# Side-chain replacements in a nanobody against an acyl carrier protein

Target, an acyl carrier protein from Actinomycetes: MSESTTNTDPTAVREWITDQVARYVERDAADIDPDVDLVTYGMDSLRALTLSATIEDEFGLEVDESLAWDHRTVNAITQVLLAELARV

Starting nanobody: DVQLVESGGGLVHPGGSLRLSCAASGRTFSVKVMGWFRQAPGKDREFVAAILVKFGVAYYADSVQGRFTISRDNDKNSVYLQMNSLKPEDTAVYYCAAKLGYKKVLPPEEYDYWGRGTQVTVSS

Co-folded model of the target and the binder:
Amino acid sequence: MSESTTNTDPTAVREWITDQVARYVERDAADIDPDVDLVTYGMDSLRALTLSATIEDEFGLEVDESLAWDHRTVNAITQVLLAELARV
Amino acid sequence: DVQLVESGGGLVHPGGSLRLSCAASGRTFSVKVMGWFRQAPGKDREFVAAILVKFGVAYYADSVQGRFTISRDNDKNSVYLQMNSLKPEDTAVYYCAAKLGYKKVLPPEEYDYWGRGTQVTVSS
């Protein structure tokens, strides 16, 4: 039995992540395209580390402080996060 | 101290439907994930479905994907499992479970609180 890519409707998690990004890059959340590389909006490695820490605090995850930096977009970060919750 | 009460089990013919309910009470504000597991005689308890209470994201075992739907009613601290297109291999005791953290939603040993179970029997 496995739950590889079977999560439904990630919208609430995606919106939560978008809101955190918007604060860190000082933009309106509505202006952040979830498929656009966050460097376009002014994300840098320090802000990405801070975003990763915020995600880890909310979800109780450990490690992989590079989560936000390595995955580039809100959608990719969201999908990696939701898959991580399904690891055995 | 979270209490979980399942209901809705029963006997049904193959192809039929049942809807299971699980009402949570007690310190429910701390619950992050609610899920359903099942155990057939002589087998290990296995994951069926889970839902992130705050975010509404659902996870399903491959064996039930497309046939079962988990949902929540946060006002009633309840989750539901709509089971359609039931098969004899779905026969089991179904348990509601609650988890205080998000990490590892599939393993039963990660769940903190358990209901007493409700029997589902799918037979000709």

The modelled site centred on target helix residues Ala12, Val13, Trp16, Glu58, Phe59, Leu82, Leu85 and Ala86, which the binder approached with CDR2 (around positions 52–59) and CDR3 (around 102–106). Numbering is sequential along each chain. Every structure and binding effect here was computed, not measured. Each step altered the template, the best design so far.

## Step 1

Binder Phe55 went to Ile, Tyr59 to His and Tyr102 to Lys. On the target, Phe55 had contacted Ala12, Val13, Trp16 and Phe59; Tyr59, Ala86 and Leu82's backbone; and Tyr102, Phe59 and Leu85. The variant was predicted to bind far less tightly than the template. No reliable pose emerged, perhaps because so much aromatic packing disappeared together.

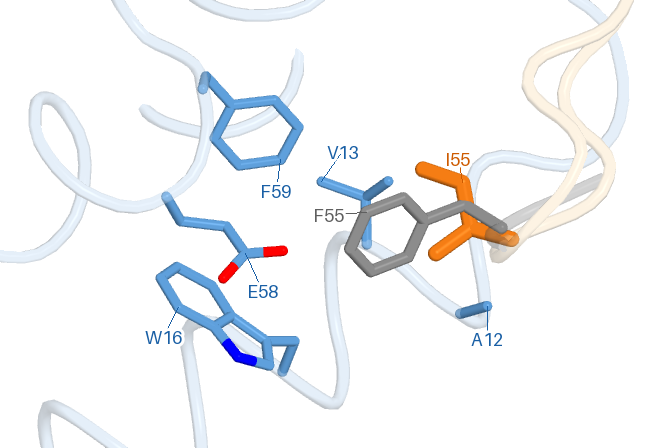
Phe55 to Ile, overlaid on the earlier pose near target Trp16 and Phe59, with the old side chain gray, the new orange and target residues blue. Throughout, dashed lines are the polar contacts of just the one model drawn; the text follows the consensus of the predictions, so the two can differ.

## Step 2

Binder Lys103, which grazed target Phe59, Glu62 and Leu85, became Pro, and Glu110, without steady contact, became Lys. The pair left a stronger predicted binder, which became the template. Pro103 packed against target Leu61 and binder Val105 gained target Ala86, while Lys110 made no steady contact. Proline may have stiffened CDR3, although neither replacement was tested alone.

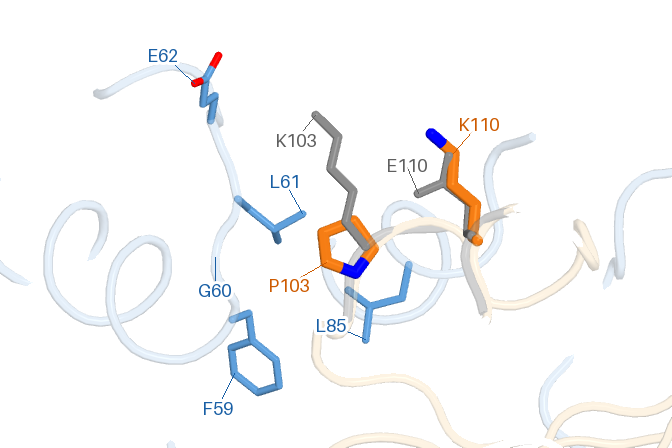
Lys103 to Pro and Glu110 to Lys, with target Phe59, Leu61 and Glu62.

## Step 3

Binder Phe55, in the hydrophobic patch around target Trp16, became Trp, and Ala58, which touched and hydrogen-bonded to target Thr8, became Leu. The computed effect on binding was severely detrimental. Without a dependable pose, the cause remained unclear.

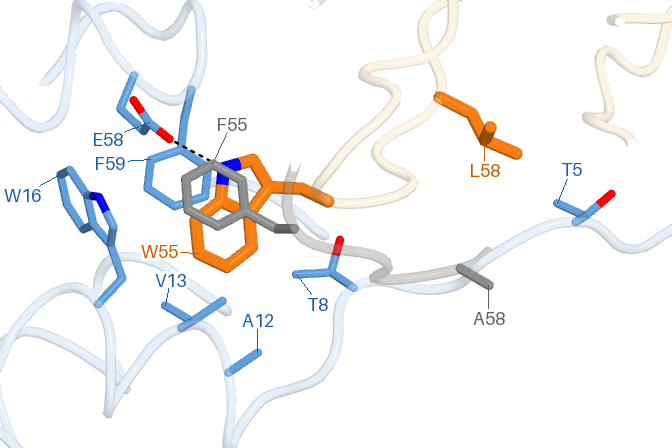
Phe55 to Trp and Ala58 to Leu, with target Thr8, Trp16 and Phe59.

## Step 4

Binder Pro103, against target Leu61, became Leu, and Leu106, against target Glu3 and Ala86, became Ile. Relative to the template, this weakened the predicted association. Leu103 still met Leu61, Ile106 traded Glu3 for target Val88, and binder Pro107 also reached Val88. The contacts gave little explanation, though losing proline's rigidity may have mattered.

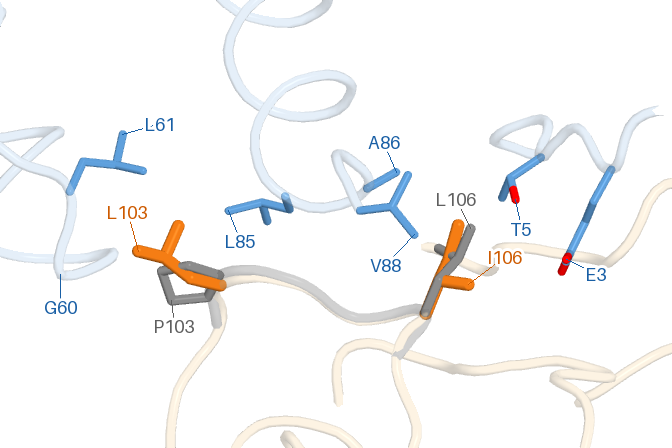
Leu106 to Ile and Pro103 to Leu, with target Leu61, Ala86 and Val88.

## Step 5

Binder Ala58, at target Thr8, became Leu, and Lys104, hydrogen-bonded to the backbone of target Leu85 and Val88, became Gly. Against the template, predicted binding was much weaker. Leu58 only brushed Thr8, and Gly104 held only Leu85. Although binder Leu106 gained a backbone bond to target Ala86, binder Leu52 and Tyr102 both left Leu85, suggesting poorer seating.

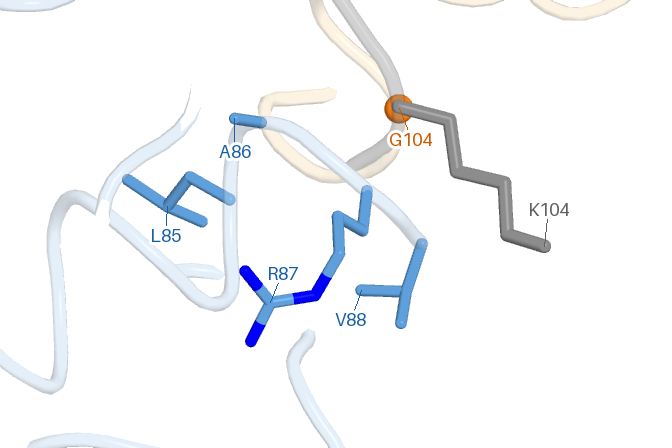
Lys104 to Gly, with target Leu85 and Val88.

## Step 6

Binder Phe55 went to Leu, Tyr102 to Phe and Pro103 to Leu. The aromatics had both touched target Phe59, and the proline target Leu61. The variant engaged the target far less tightly in the prediction. Its placement was uncertain, but as in step 1, an aliphatic residue at 55 may have underfilled the patch.

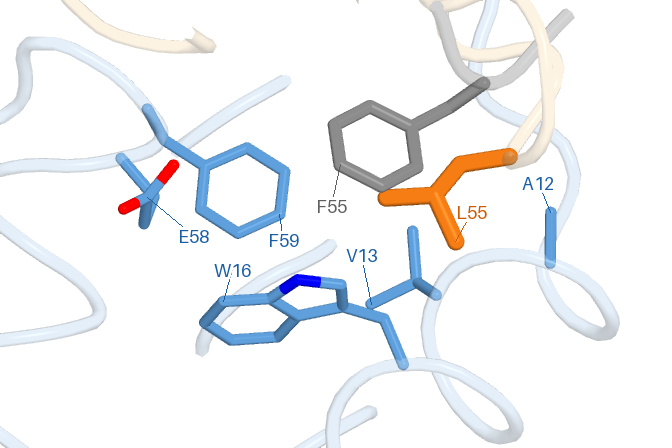
Phe55 to Leu, with target Val13, Trp16 and Phe59.

## Step 7

Binder Phe55, by target Trp16, became Trp; Ala58, at target Thr8, became Leu; and Pro107, hardly touching target Val88, became Arg. These replacements gave a stronger predicted binder and a new template. Trp55 kept the patch and added target Glu58, Leu58 met target Thr6, and Arg107 packed on Val88. Binder Leu52 lost target Leu85, and Val105 lost target Ala86. Only Arg107 distinguished this from step 3, so its reach toward Val88 may have steadied the combination.

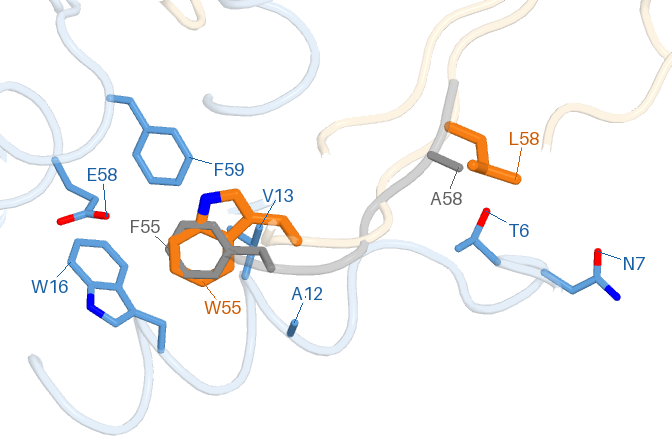
Phe55 to Trp and Ala58 to Leu, with target Thr6, Trp16 and Glu58.

## Step 8

Binder Val57, resting on target Leu82, became Leu. The predicted effect was strongly unfavorable. Leu57 additionally reached target Pro10 and Val13, but binder Tyr102 lost target Leu85. The longer side chain probably wedged the surfaces apart.

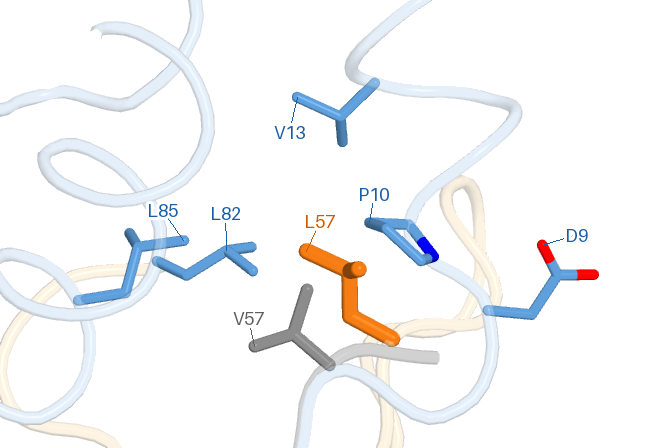
Val57 to Leu, with target Pro10, Val13 and Leu82.

## Step 9

Binder Ile51, without steady contact, became Asp; Leu58, on target Thr6, became His; and Tyr59, on target Ala86 and hydrogen-bonded to Leu82's backbone, became Phe. The predicted association hardly changed, and the template stayed. Asp51 made no steady contact, His58 bonded backbone to backbone with target Thr8, and Phe59 packed on target Asn7, Leu82 and Ala86. These gains may have offset the lost hydroxyl.

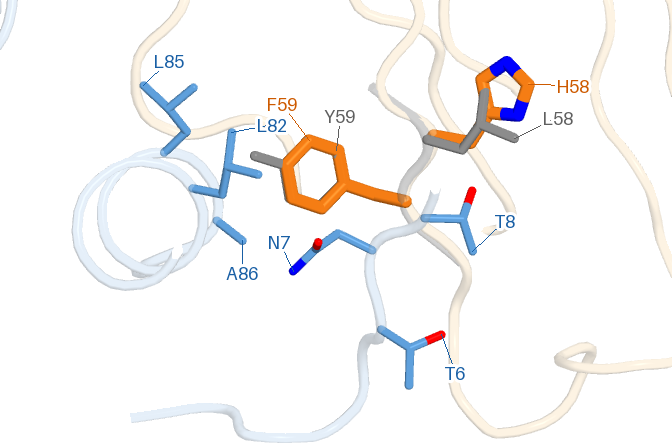
Tyr59 to Phe and Leu58 to His near target Thr8 and Leu82, with the old binder overlaid on the new pose.

## Step 10

Binder Lys104, which bonded to target Leu85 and Val88 and packed on the latter, became Gly. Compared with the template, predicted binding was stronger, and Gly104 was carried forward. Only its backbone bond to Leu85 remained, so glycine's small size or flexibility may have eased the fit. The contrast with step 5 suggested a dependence on Trp55, Arg107 or both.

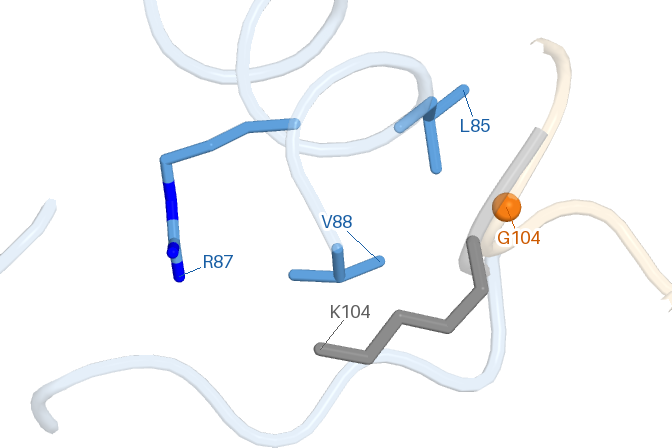
Lys104 to Gly, with target Leu85, Arg87 and Val88.

## Step 11

Binder Pro103, on target Leu61, became Ile, while Gly104 and Val105, both backbone-bonded to target Leu85, became Thr and Ile. The variant was expected to bind much less tightly than the template. No trustworthy pose was found; consecutive β-branched residues may have distorted the loop.

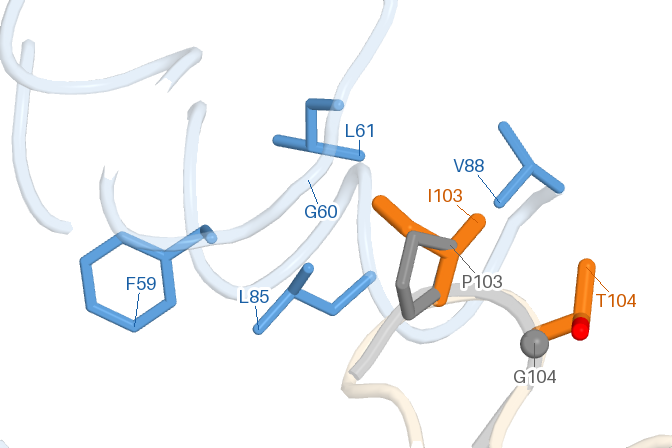
Pro103 to Ile and Gly104 to Thr, overlaid on the earlier pose near target Leu61 and Leu85.

## Step 12

Binder Gly104, backbone-bonded to target Leu85, became Gln. This left a far weaker predicted binder. That bond survived, but binder Leu58 lost the backbone bond it had by then formed with target Thr8. A side chain at 104 may have shifted the whole binder.

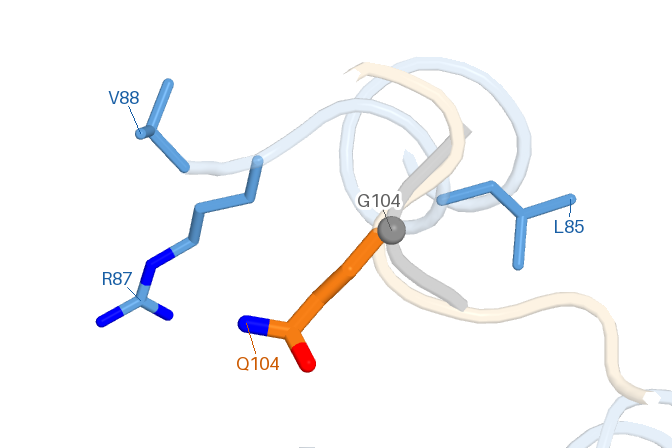
Gly104 to Gln, with target Leu85 and Val88.

## Step 13

Binder Tyr59, against target Asn7, Leu82 and Ala86, became His, and Gly104, at target Leu85, became Ser. The modelled effect was highly detrimental. Ser104 added bonding to target Val88, but His59 kept only Ala86, binder Leu58 lost target Thr8, and Val105 stopped packing on Leu85. The added polar contact apparently could not repay those losses.

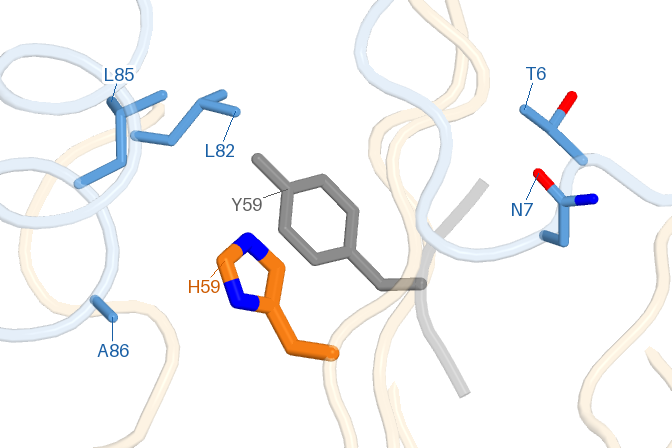
Tyr59 to His, with target Asn7, Leu82 and Ala86.

## Step 14

Binder Tyr59 went to His, Tyr102 to Arg and Leu106 to Val. On the target, they had covered Asn7, Leu82 and Ala86; Phe59 and Leu85; and Ala86, respectively. The change greatly weakened the predicted association. The complex could not be modelled confidently, plausibly because polar groups now faced hydrophobic surface.

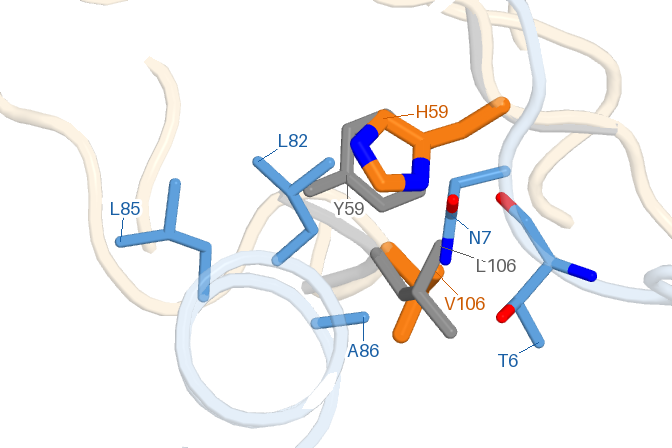
Tyr59 to His and Leu106 to Val, overlaid on the earlier pose near target Leu82 and Ala86.

## Step 15

Binder Lys54, salt-bridged to target Glu58, became His, and Tyr59, on target Asn7, Leu82 and Ala86, became Arg. Against the template, computed binding was far weaker. No pose was convincing. Mostly neutral histidine would replace the salt bridge poorly, and arginine would put charge beside Leu82; either could have been responsible.

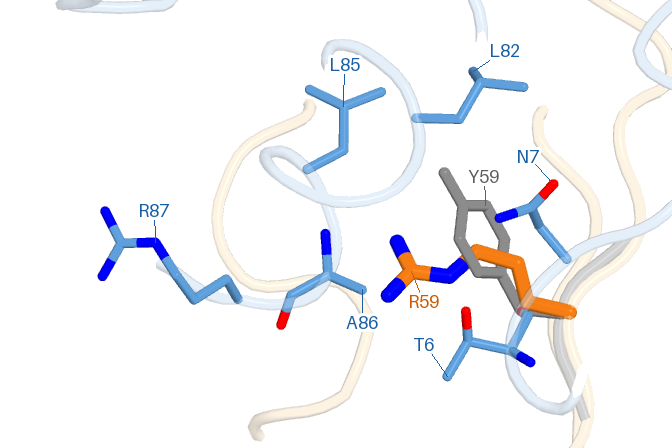
Tyr59 to Arg, overlaid on the earlier pose near target Leu82 and Ala86.

## Step 16

Binder Val105, packed and backbone-bonded against target Leu85, became Ile. The variant was predicted to bind about as tightly as the template, which was retained. Both interactions persisted, suggesting that step 11's loss involved position 103 or 104.

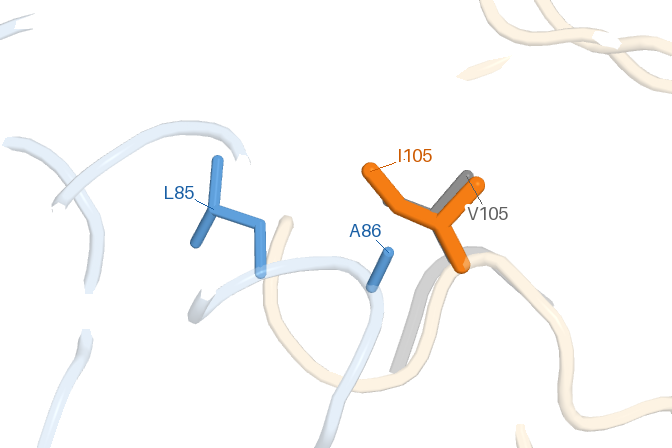
Val105 to Ile, with target Leu85 and Ala86.

## Step 17

Binder Val105, on target Leu85, became Phe, and Arg107, on target Val88, became Lys. The pair made a weaker predicted binder. Phe105 packed on Leu85 and target Ala86 but lost the backbone bond, Lys107 merely grazed Val88, and binder Tyr102 left Leu85. The bulky ring may have lifted CDR3, though Lys107 could have contributed.

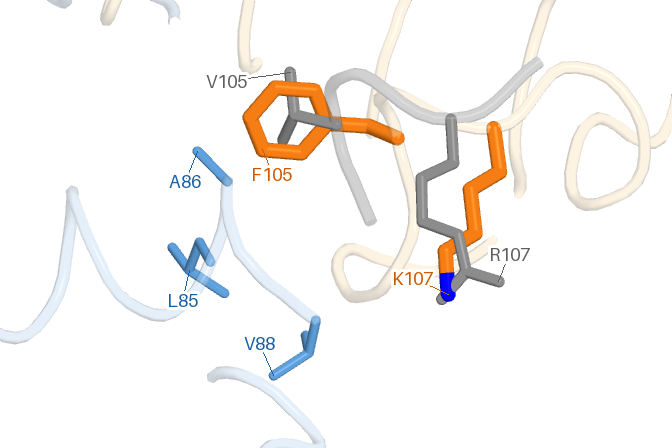
Val105 to Phe and Arg107 to Lys, with target Leu85 and Val88.

## Step 18

Binder Val57 and Tyr59, both touching target Leu82, each became Phe. The predicted effect was sharply unfavorable. Phe57 entered the patch around target Trp16, and the new ring at 59 met target Thr8, Leu82 and Leu85. Binder Trp55 gained a hydrogen bond to target Glu58 but lost Ala12 and Val13, while Leu58 lost its Thr8 bond. Given steps 8 and 9, crowding at 57 was the likelier cause.

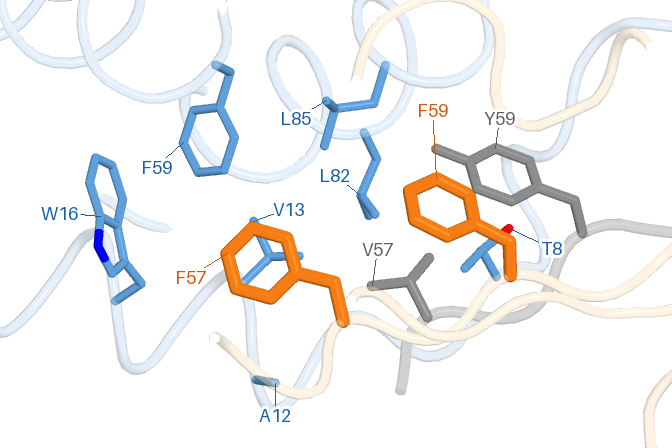
Val57 to Phe and Tyr59 to Phe, with target Val13, Trp16 and Leu82.

## What the predictions favor

The best design came from step 10: DVQLVESGGGLVHPGGSLRLSCAASGRTFSVKVMGWFRQAPGKDREFVAAILVKWGVLYYADSVQGRFTISRDNDKNSVYLQMNSLKPEDTAVYYCAAKLGYPGVLRPEKYDYWGRGTQVTVSS

It carried Trp55, Leu58, Pro103, Gly104, Arg107 and Lys110, and was predicted to bind far better than the start, with a confidently modelled interface.

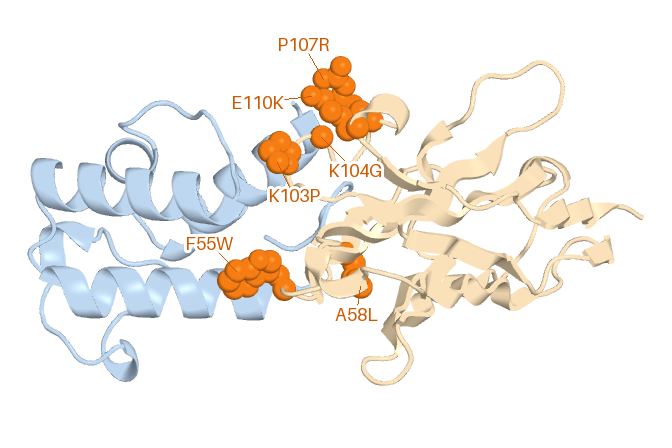
The final complex, with the target pale blue, the binder pale orange and side chains differing from the start as orange spheres.

In CDR2, the predictions favor a large aromatic at 55 against target Ala12, Val13, Trp16 and Phe59, with Lys54 paired to target Glu58. Position 57 suits a compact valine on target Leu82, the backbone at 58 bonds to target Thr8, and 59 suits Tyr, or possibly Phe, over target Leu82 and Ala86.

In CDR3, they favor Tyr102 on target Phe59 and Leu85, Pro103 on target Leu61, and Gly104 followed by Val or Ile, both backbone-bonded to Leu85. Leu106 and Arg107 cover target Ala86 and Val88.

They argue against enlarging 57 or restoring a side chain at 104 in this design. Evidence against aliphatics at 55, His or Arg at 59, charge at 102 and Phe at 105 came only from combined replacements. Extra contacts tended not to help when existing packing on target Leu85 was lost, and a replacement's value could depend on the rest of the binder.